Client: The target is a nucleotidyltransferase from Chloroflexota bacterium.

Target sequence: MTLARLRSRRDDILRIVTANGASNVRVFGSVARAGAGPESDVDLLVDLPSDCRGFDFFGVLDEMRENLRSILACEVDVLSIRGVTAEAQEVADRIRREAIPL

Starting nanobody, numbered sequentially along the chain: QVQLVESGGGLVQAGDSLRLACAASGITFNIKFMGWFRQAPGKEREYIARIRTRDDKTYYADSVKGRYTISRDNAKNTAYLQMNSLKPEDTANYYCAALVKRPGGRPGRFEAYWGQGTQVTVSS

Predicted structure:
């Protein structure tokens, strides 16, 4: 999956993401770094509302991953930078800086 | 009636192991995850581990990675938490949880069921 191909599906992606209560869809990883080929995995960063926490947080992310994998026919990961430990804060900050708007 | 019942808690010494069990009953809809959380006195409830029921994929919080193992018994709707190399900071009330999706439910909507908790105390 390349960035251009991913962006051609923007409306479908936003429909799934917003249906799950998420917003601010950004791309990171190989697709964002312009190192992506046709078989590259998709890494998305989203924002979730503050009341989406605890066990529901993991359910919402997993449901988005499954739905997006189905429509894009490729491996998709979806992250939200919340609830990270102090040890993971450095990684989270790097992902935020790398991420580009869909 | 949905029930989650934890067992296996107790008082142990630092370095010991414990195995917690969580039996789920009365759930007639698809369980998406089973998981474990803990709450130490004066602290917020902390995520520990979860297992995805469709493929048994496991996930762990960094604070316990390498020391704890989650598993489940497909036949019994039972999840297990094996806790090794226990430390005094692992002292907490441990809660089992099940995340359920009702058929035809709205996207992003789940029901979470919680057990009553089982106390784990690790002395130095």
């Amino acid at each position: 999956m390349t960035l251009a191909r991913l962006r051609s599906r923007r409306d479908d992606i936003l429909r799934i993401v917003t249906a799950n209560g998420a917003s601010n869809v950004r791309v990171f990883g190989s697709v964002a770094r312009a190192g992506a080929g046709p078989e590259s995995d998709v890494d998305l960063l989203v924002d979730l509302p503050s009341d989406c926490r605890g066990f529901d947080f993991f359910g919402v992310l997993d449901e988005m991953r499954e739905n997006l994998r189905s429509i894009l026919a490729c491996e998709v990961d979806v992250l939200s930078i919340r609830g990270v430990t102090a040890e993971a804060q450095e990684v989270a900050d790097r992902i935020r800086r790398e991420a580009i708007p869909l | 009636q949905v029930q989650l019942v934890e067992s296996g808690g107790g008082l142990v010494q630092a370095g010991d192991s414990l195995r917690l069990a969580c039996a789920a009953s009365g759930i007639t809809f698809n369980i998406k995850f089973m998981g474990w959380f803990r709450q130490a006195p004066g602290k917020e409830r902390e995520y520990i581990a979860r297992i995805r029921t469709r493929d048994d994929k496991t996930y762990y919080a960094d604070s316990v990675k390498g020391r704890y193992t989650i598993s489940r018994d497909n036949a019994k709707n039972t999840a297990y938490l094996q806790m090794n190399s226990l430390k005094p900071e692992d002292t907490a009330n441990y809660y089992c949880a099940a995340l359920v999706k009702r058929p035809g439910g709205r996207p992003g909507r789940f029901e979470a069921y919680w057990g009553q908790g089982t106390q784990v105390t690790v002395s130095s």

Consultant: All structures and binding outcomes here are computed predictions, not measurements.

Client: Step one is R50Y+A98W. The binder's R50, in CDR2, rests against target F55 and F58, close to the like charge of target R65. A98, in CDR3, just grazes F55. Would these swaps make the binder better?

Consultant: Probably not; it looks worse in the prediction, so the parent sequence stays. The variant has no reliable bound pose, leaving no contacts to explain the loss. Tyrosine removes a possible repulsion, but either new ring may be too bulky beside target F55.

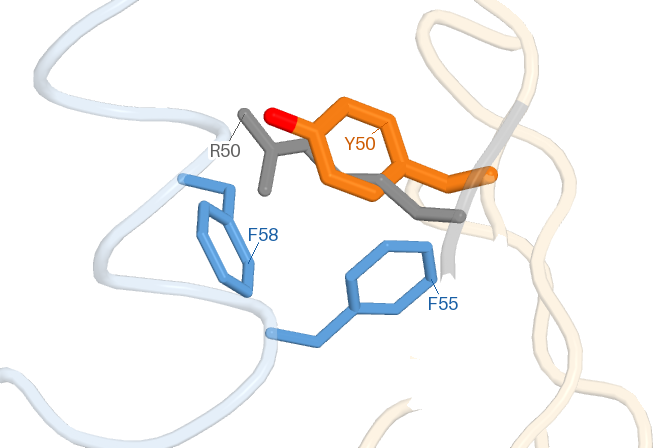
R50Y beside target F55 and F58, with the old side chain gray, the new one orange and the target's residues blue. The close-ups each come from a single predicted structure, whose polar contacts are dashed; the text counts only contacts that most of the models share.

Client: Next is F33Y+A97V. F33, in CDR1, lies against target F55, G59 and D62, and A97, in CDR3, also meets F55. Is this variant a stronger binder than the parent sequence?

Consultant: No, it is predicted to be far weaker, and its placement is uncertain. Both swaps add bulk around the same target ring, a hydroxyl in one case and two methyl groups in the other, so crowding is plausible.

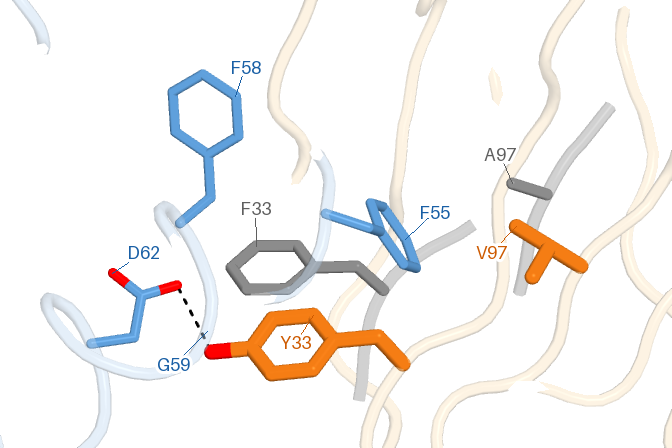
F33Y+A97V with target F55, F58, G59 and D62.

Client: R50Y+F110L again replaces the arginine over target F55 and F58, along with a CDR3 phenylalanine that covers target G59, V60 and E63. How does it stack up against the parent sequence?

Consultant: Far behind on predicted binding, with no dependable pose. Glycine has no side chain, so target G59 offers a flat patch of helix that a ring may cover better than leucine. R50Y could share the blame.

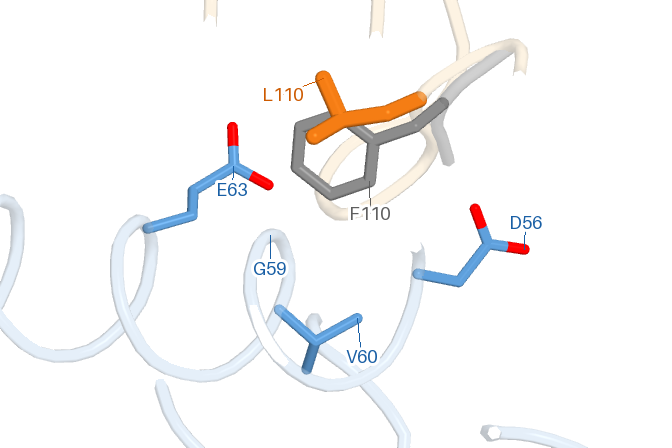
F110L laid onto the parent's pose, with target D56, G59, V60 and E63.

Client: I'm deciding whether to order G35E+R54S. G35, in CDR1, only brushes target F55, while R54, in CDR2, forms a salt bridge with target E66. Does the variant bind better or worse?

Consultant: Worse; predicted binding drops sharply, and no clear bound arrangement emerges. Glutamate may push a charge against the hydrophobic target F55, and serine cannot keep the salt bridge. Either could be costly.

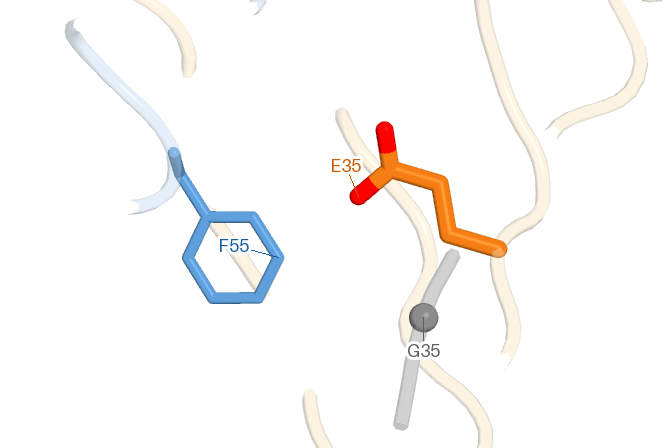
G35E next to target F55.

Client: In CDR1, K32 leans on target D62 and forms salt bridges with D62 and E66, while F33 covers target F55, G59 and D62. True or false: K32Y+F33E would cost the binder some binding.

Consultant: True, the predicted loss is large. The variant cannot be placed with confidence, but losing a positive charge and gaining a negative one probably suits this acidic helix poorly. The ring at 33 is gone too, so neither swap can be judged alone.

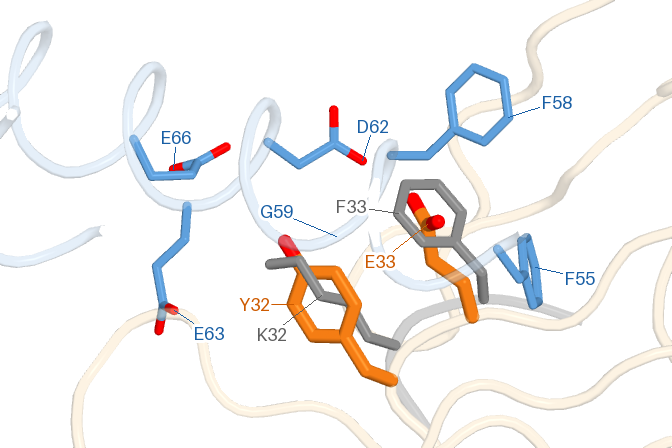
K32Y+F33E with target F55, F58, G59, D62, E63 and E66.

Client: F33L+K101F changes that same ring over target F55, G59 and D62, plus the CDR3 lysine paired with target E63. Which binds more strongly, the variant or the parent sequence?

Consultant: The parent sequence, by a wide predicted margin. There is no trustworthy pose to inspect. Leucine is still hydrophobic but lacks a flat face, and phenylalanine cannot form a salt bridge, so both fit and charge pairing may suffer.

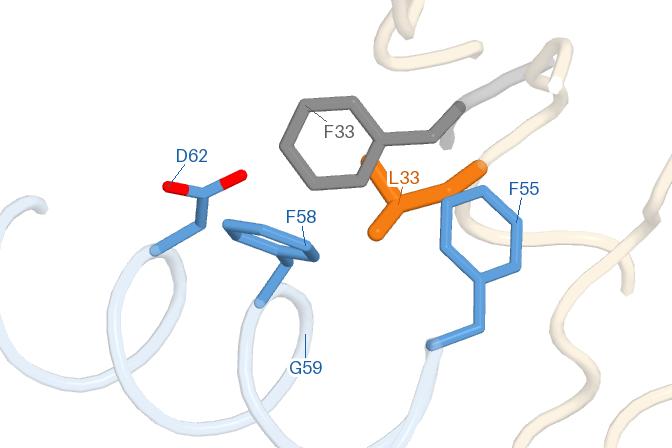
F33L with target F55, F58, G59 and D62.

Client: K32H+A112D replaces the lysine bridging target D62 and E66, and a CDR3 alanine that scarcely reaches target D56. Would it make the binder better?

Consultant: Probably, yes. Predicted binding improves, and this becomes the parent sequence. H32 makes a hydrogen bond to target D62 in place of the salt bridges, while D112 has no lasting contact. A compact ring may hold its position more easily than a flexible lysine, though this step doesn't separate the two swaps.

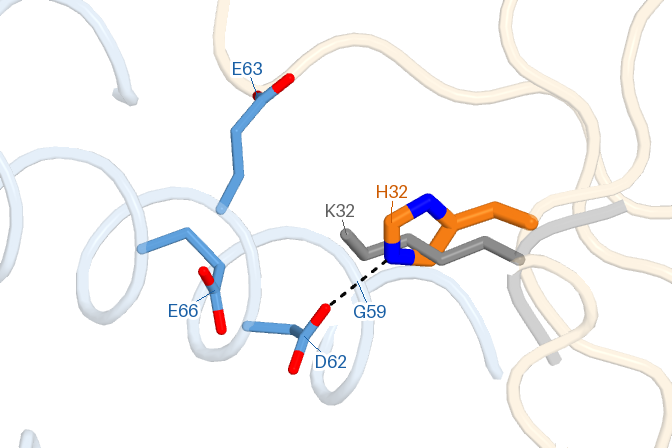
K32H with target G59, D62, E63 and E66.

Client: H32Y+T58P alters the histidine bonded to target D62 and a CDR2 threonine that makes no regular contact with the target. Is this variant stronger than the new parent sequence?

Consultant: Yes, it is predicted to be stronger, and both swaps carry forward. Y32 keeps a hydrogen bond to target D62 and also packs against it, while the binder's P107 gains contact with target N20. P58 stays off the interface. The larger ring may fit more closely, or proline may stiffen CDR2, or both.

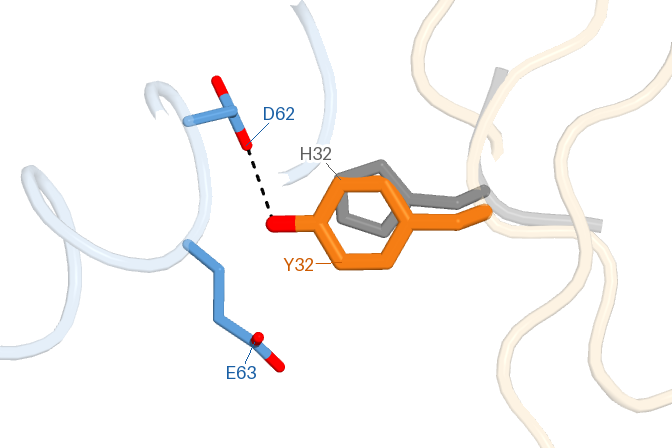
H32Y with target D62 and E63.

Client: In I31L+D112A, the CDR1 isoleucine has no stable contact, and D112 now just skims target F55. How does the variant stack up against the parent sequence?

Consultant: Roughly level in the prediction, so neither swap is kept. L31 remains out of contact, and A112 lightly touches target F55 and D56. Restoring alanine at no apparent cost suggests, without isolating it, that K32H mattered more in the earlier gain.

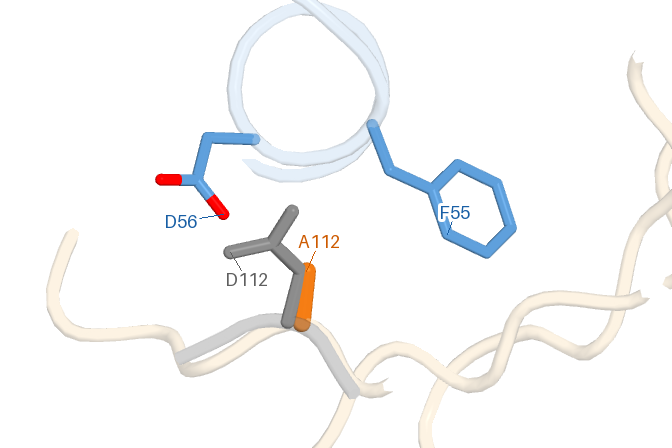
D112A with target F55 and D56.

Client: I'm considering ordering F33L+A97K. In the current parent sequence, F33 contacts target F55, F58, G59 and D62, and A97 sits against F55. Is binding better or worse?

Consultant: Worse; computed binding falls steeply, and the variant finds no convincing pose. Lysine may force a long, charged chain into a small hydrophobic space. F33L has now appeared in two large losses, though each time with another disruptive-looking swap.

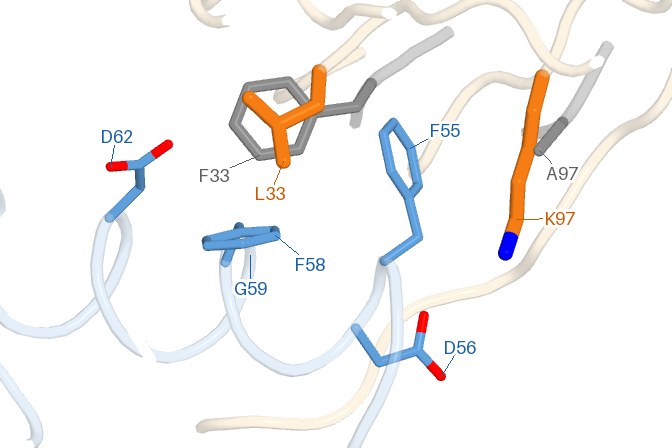
F33L+A97K with target F55, D56, F58, G59 and D62.

Client: Y32 bonds to and packs against target D62, while P107, in CDR3, rests on target A19 and N20. True or false: Y32A+P107G would cost some binding.

Consultant: True, much of the predicted binding is lost, and the pose is unresolved. Alanine offers neither the ring nor the hydroxyl. Glycine removes proline's packing surface and may loosen the loop where the backbone of the binder's G108 bonds to target N20 and E63.

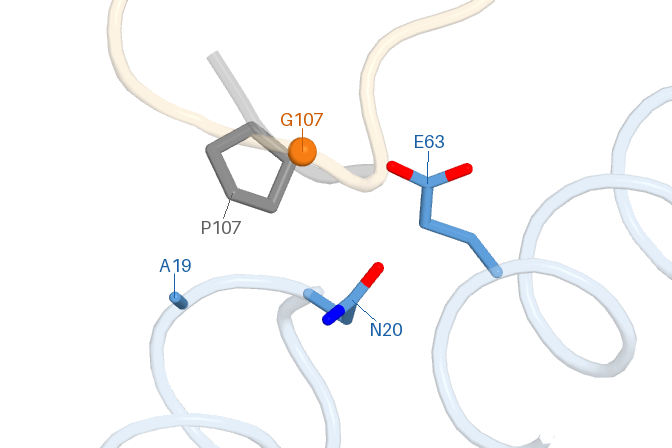
P107G with target A19, N20 and E63.

Client: Y32I+F33Y changes both CDR1 rings, the one bonded to target D62 and the one spanning target F55, F58, G59 and D62. Rank it against the parent sequence.

Consultant: The parent sequence is predicted to bind far more strongly. I32 makes no steady contact. Y33 keeps target F55 and hydrogen bonds to D62, but no longer packs against F58, G59 or D62. The binder also loses R52's salt bridge to target E66 and P107's contact with target N20, and its D112 nears the like charge of target D56. One new hydrogen bond apparently cannot repay all that.

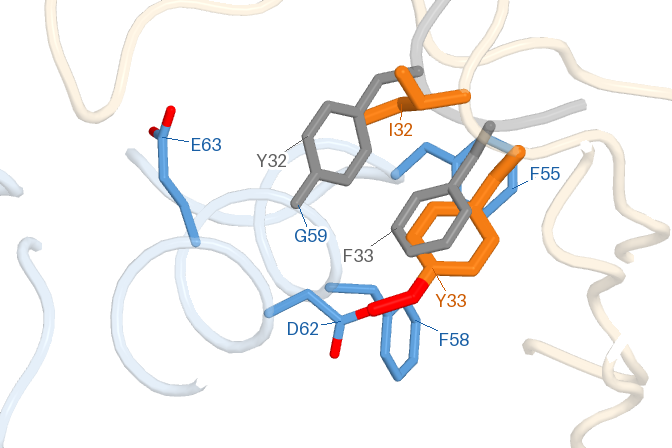
Y32I+F33Y with target F55, F58, G59, D62 and E63.

Client: The binder's Y59, in CDR2, has only a glancing contact with target D62, and A97 sits against target F55. Would Y59F+A97V make the binder better?

Consultant: Probably not; the modelled binding looks worse. F59 loses that light touch, and V97 still meets target F55. Y32 even gains packing and a backbone hydrogen bond with target E63, and R54 packs against target E66. These contacts don't explain the decline.

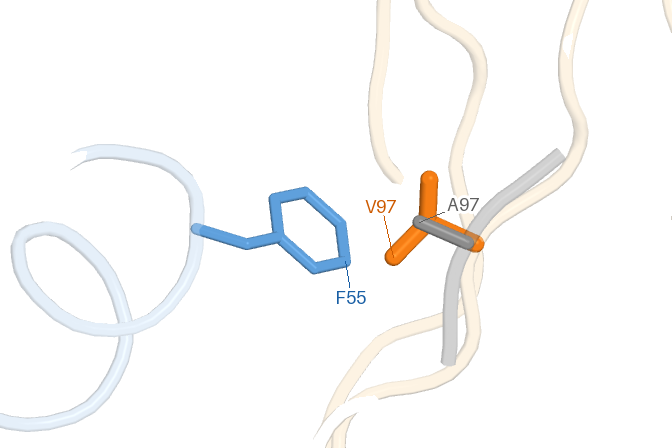
A97V against target F55.

Client: I31L+D112S swaps the CDR1 isoleucine that lacks a steady contact and the CDR3 aspartate that grazes target F55. Is it a stronger binder than the parent sequence?

Consultant: No, it is predicted to be equivalent, and the parent sequence stands. L31 again has no steady contact, S112 brushes target D56, and Y32 adds a hydrogen bond to the backbone of target E63. Positions 31 and 112 seem to tolerate these changes because they are peripheral.

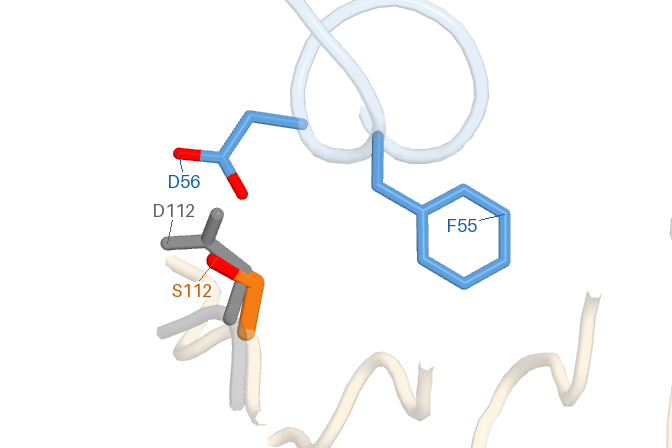
D112S with target F55 and D56.

Client: Y32F+A97S takes the hydroxyl off the tyrosine bonded to target D62 and adds one to the alanine against target F55. How does it stack up?

Consultant: Far behind the parent sequence, as predicted. F32 hardly reaches target D62, although S97 still meets F55. The binder's F33 loses target G59 and D62, and its framework residues F37 and Y47 pick up target G54 and F55, respectively. R50 moves away from target R65, and D112 approaches target D56. This suggests a shifted binder, perhaps because the tyrosine hydroxyl anchors CDR1, though a polar serine beside target F55 could also hurt.

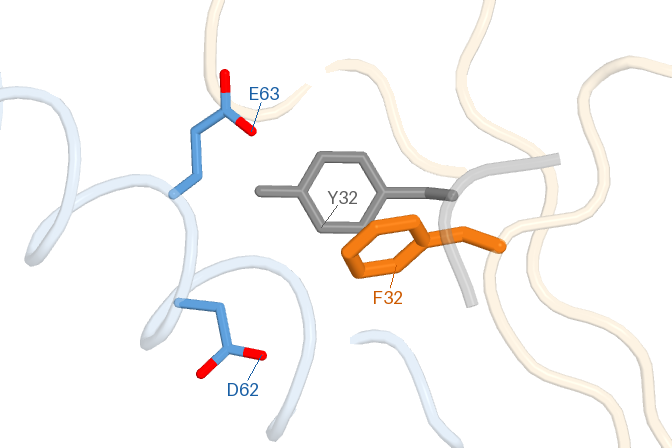
Y32F with target D62 and E63.

Client: I'm weighing an order for R52E+R54A. In CDR2, R52 forms salt bridges with target D62 and E66, and R54 with E66. Does it bind better or worse than the parent sequence?

Consultant: Worse; expected binding drops a long way, with no well-defined pose. The likely cause is electrostatic: two positive partners of the acidic helix disappear, and a glutamate that could repel it arrives.

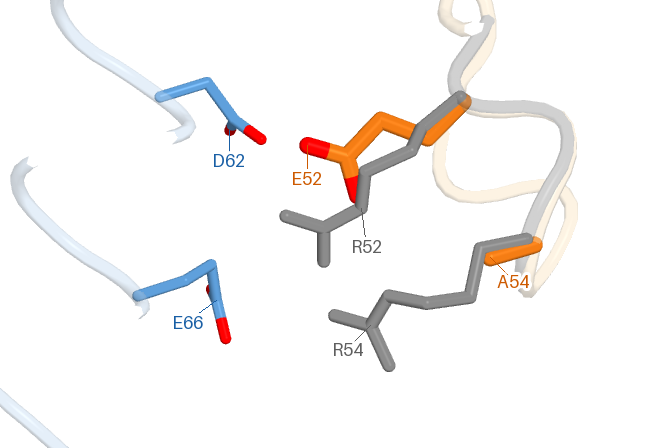
R52E+R54A laid onto the parent's pose, with target D62 and E66.

Client: Y32K+R54I returns lysine to the position bonded to target D62 and replaces the arginine paired with target E66. True or false: this would cost some binding.

Consultant: True, and the computed loss is large. K32 regains its salt bridges to target D62 and E66, but I54 has no lasting contact, and F33 slips off target F58 and G59. R50 leaves target R65, only for R52 to approach it, and D112 nears target D56. Lysine's salt bridges seem unable to replace what Y32 and R54 supply together.

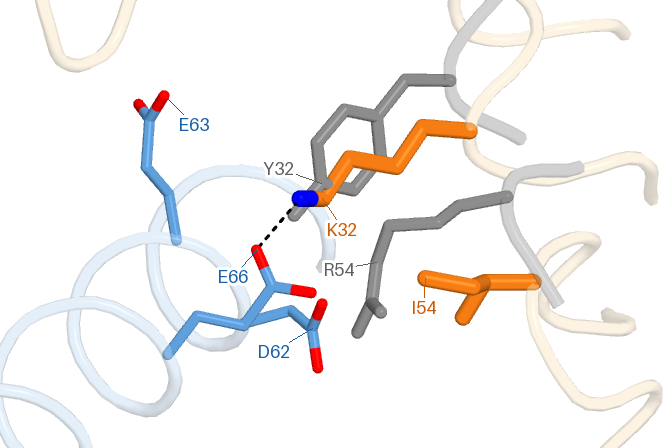
Y32K+R54I with target D62, E63 and E66.

Client: F33D+K101A replaces the ring on target F55, F58, G59 and D62, and the lysine bridging to target E63. Which binds more strongly, this or the parent sequence?

Consultant: The parent sequence is predicted to be far stronger, and the variant has no credible pose. Aspartate probably strips away hydrophobic packing while setting a negative charge near target D62, and alanine cannot pair with E63.

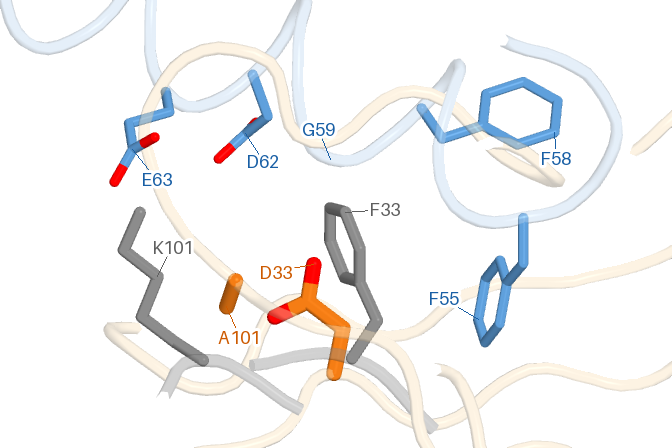
F33D+K101A laid onto the parent's pose, with target F55, F58, G59, D62 and E63.

Client: Which design is best overall?

Consultant: The one from step eight, which carries K32Y+T58P+A112D relative to the start. It is predicted to bind far better than the starting nanobody, with moderate confidence in the modelled interface.

Final sequence: QVQLVESGGGLVQAGDSLRLACAASGITFNIYFMGWFRQAPGKEREYIARIRTRDDKPYYADSVKGRYTISRDNAKNTAYLQMNSLKPEDTANYYCAALVKRPGGRPGRFEDYWGQGTQVTVSS

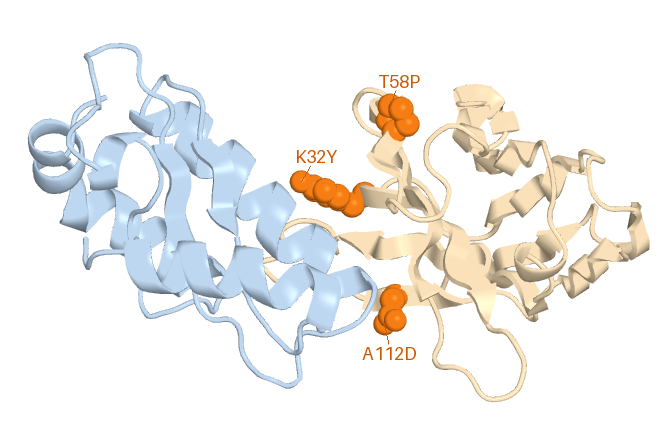
The whole final complex, with the target pale blue, the binder pale orange and the side chains that differ from the start as orange spheres.

Client: What does this target want from a binder?

Consultant: The predictions favor a close, mostly hydrophobic fit around target F55, F58 and G59, supplied by the binder's F33, F37, Y47, R50, A97, L99 and F110. Phenylalanine at 33 and a small alanine at 97 look safest, since every variant changing either fares worse, although always alongside a second swap.

For target D62, E63 and E66, they favor positive side chains at binder positions 52, 54 and 101, plus a tyrosine at 32 that both packs and hydrogen bonds. The binder's P107 and the G108 backbone extend the interface toward target A19 and N20.

Binder positions 31 and 112 appear to allow modest changes. The predictions argue against adding bulk or charge around target F55, placing acidic residues opposite the acidic helix, and giving up the binder's rings or CDR2 salt bridges.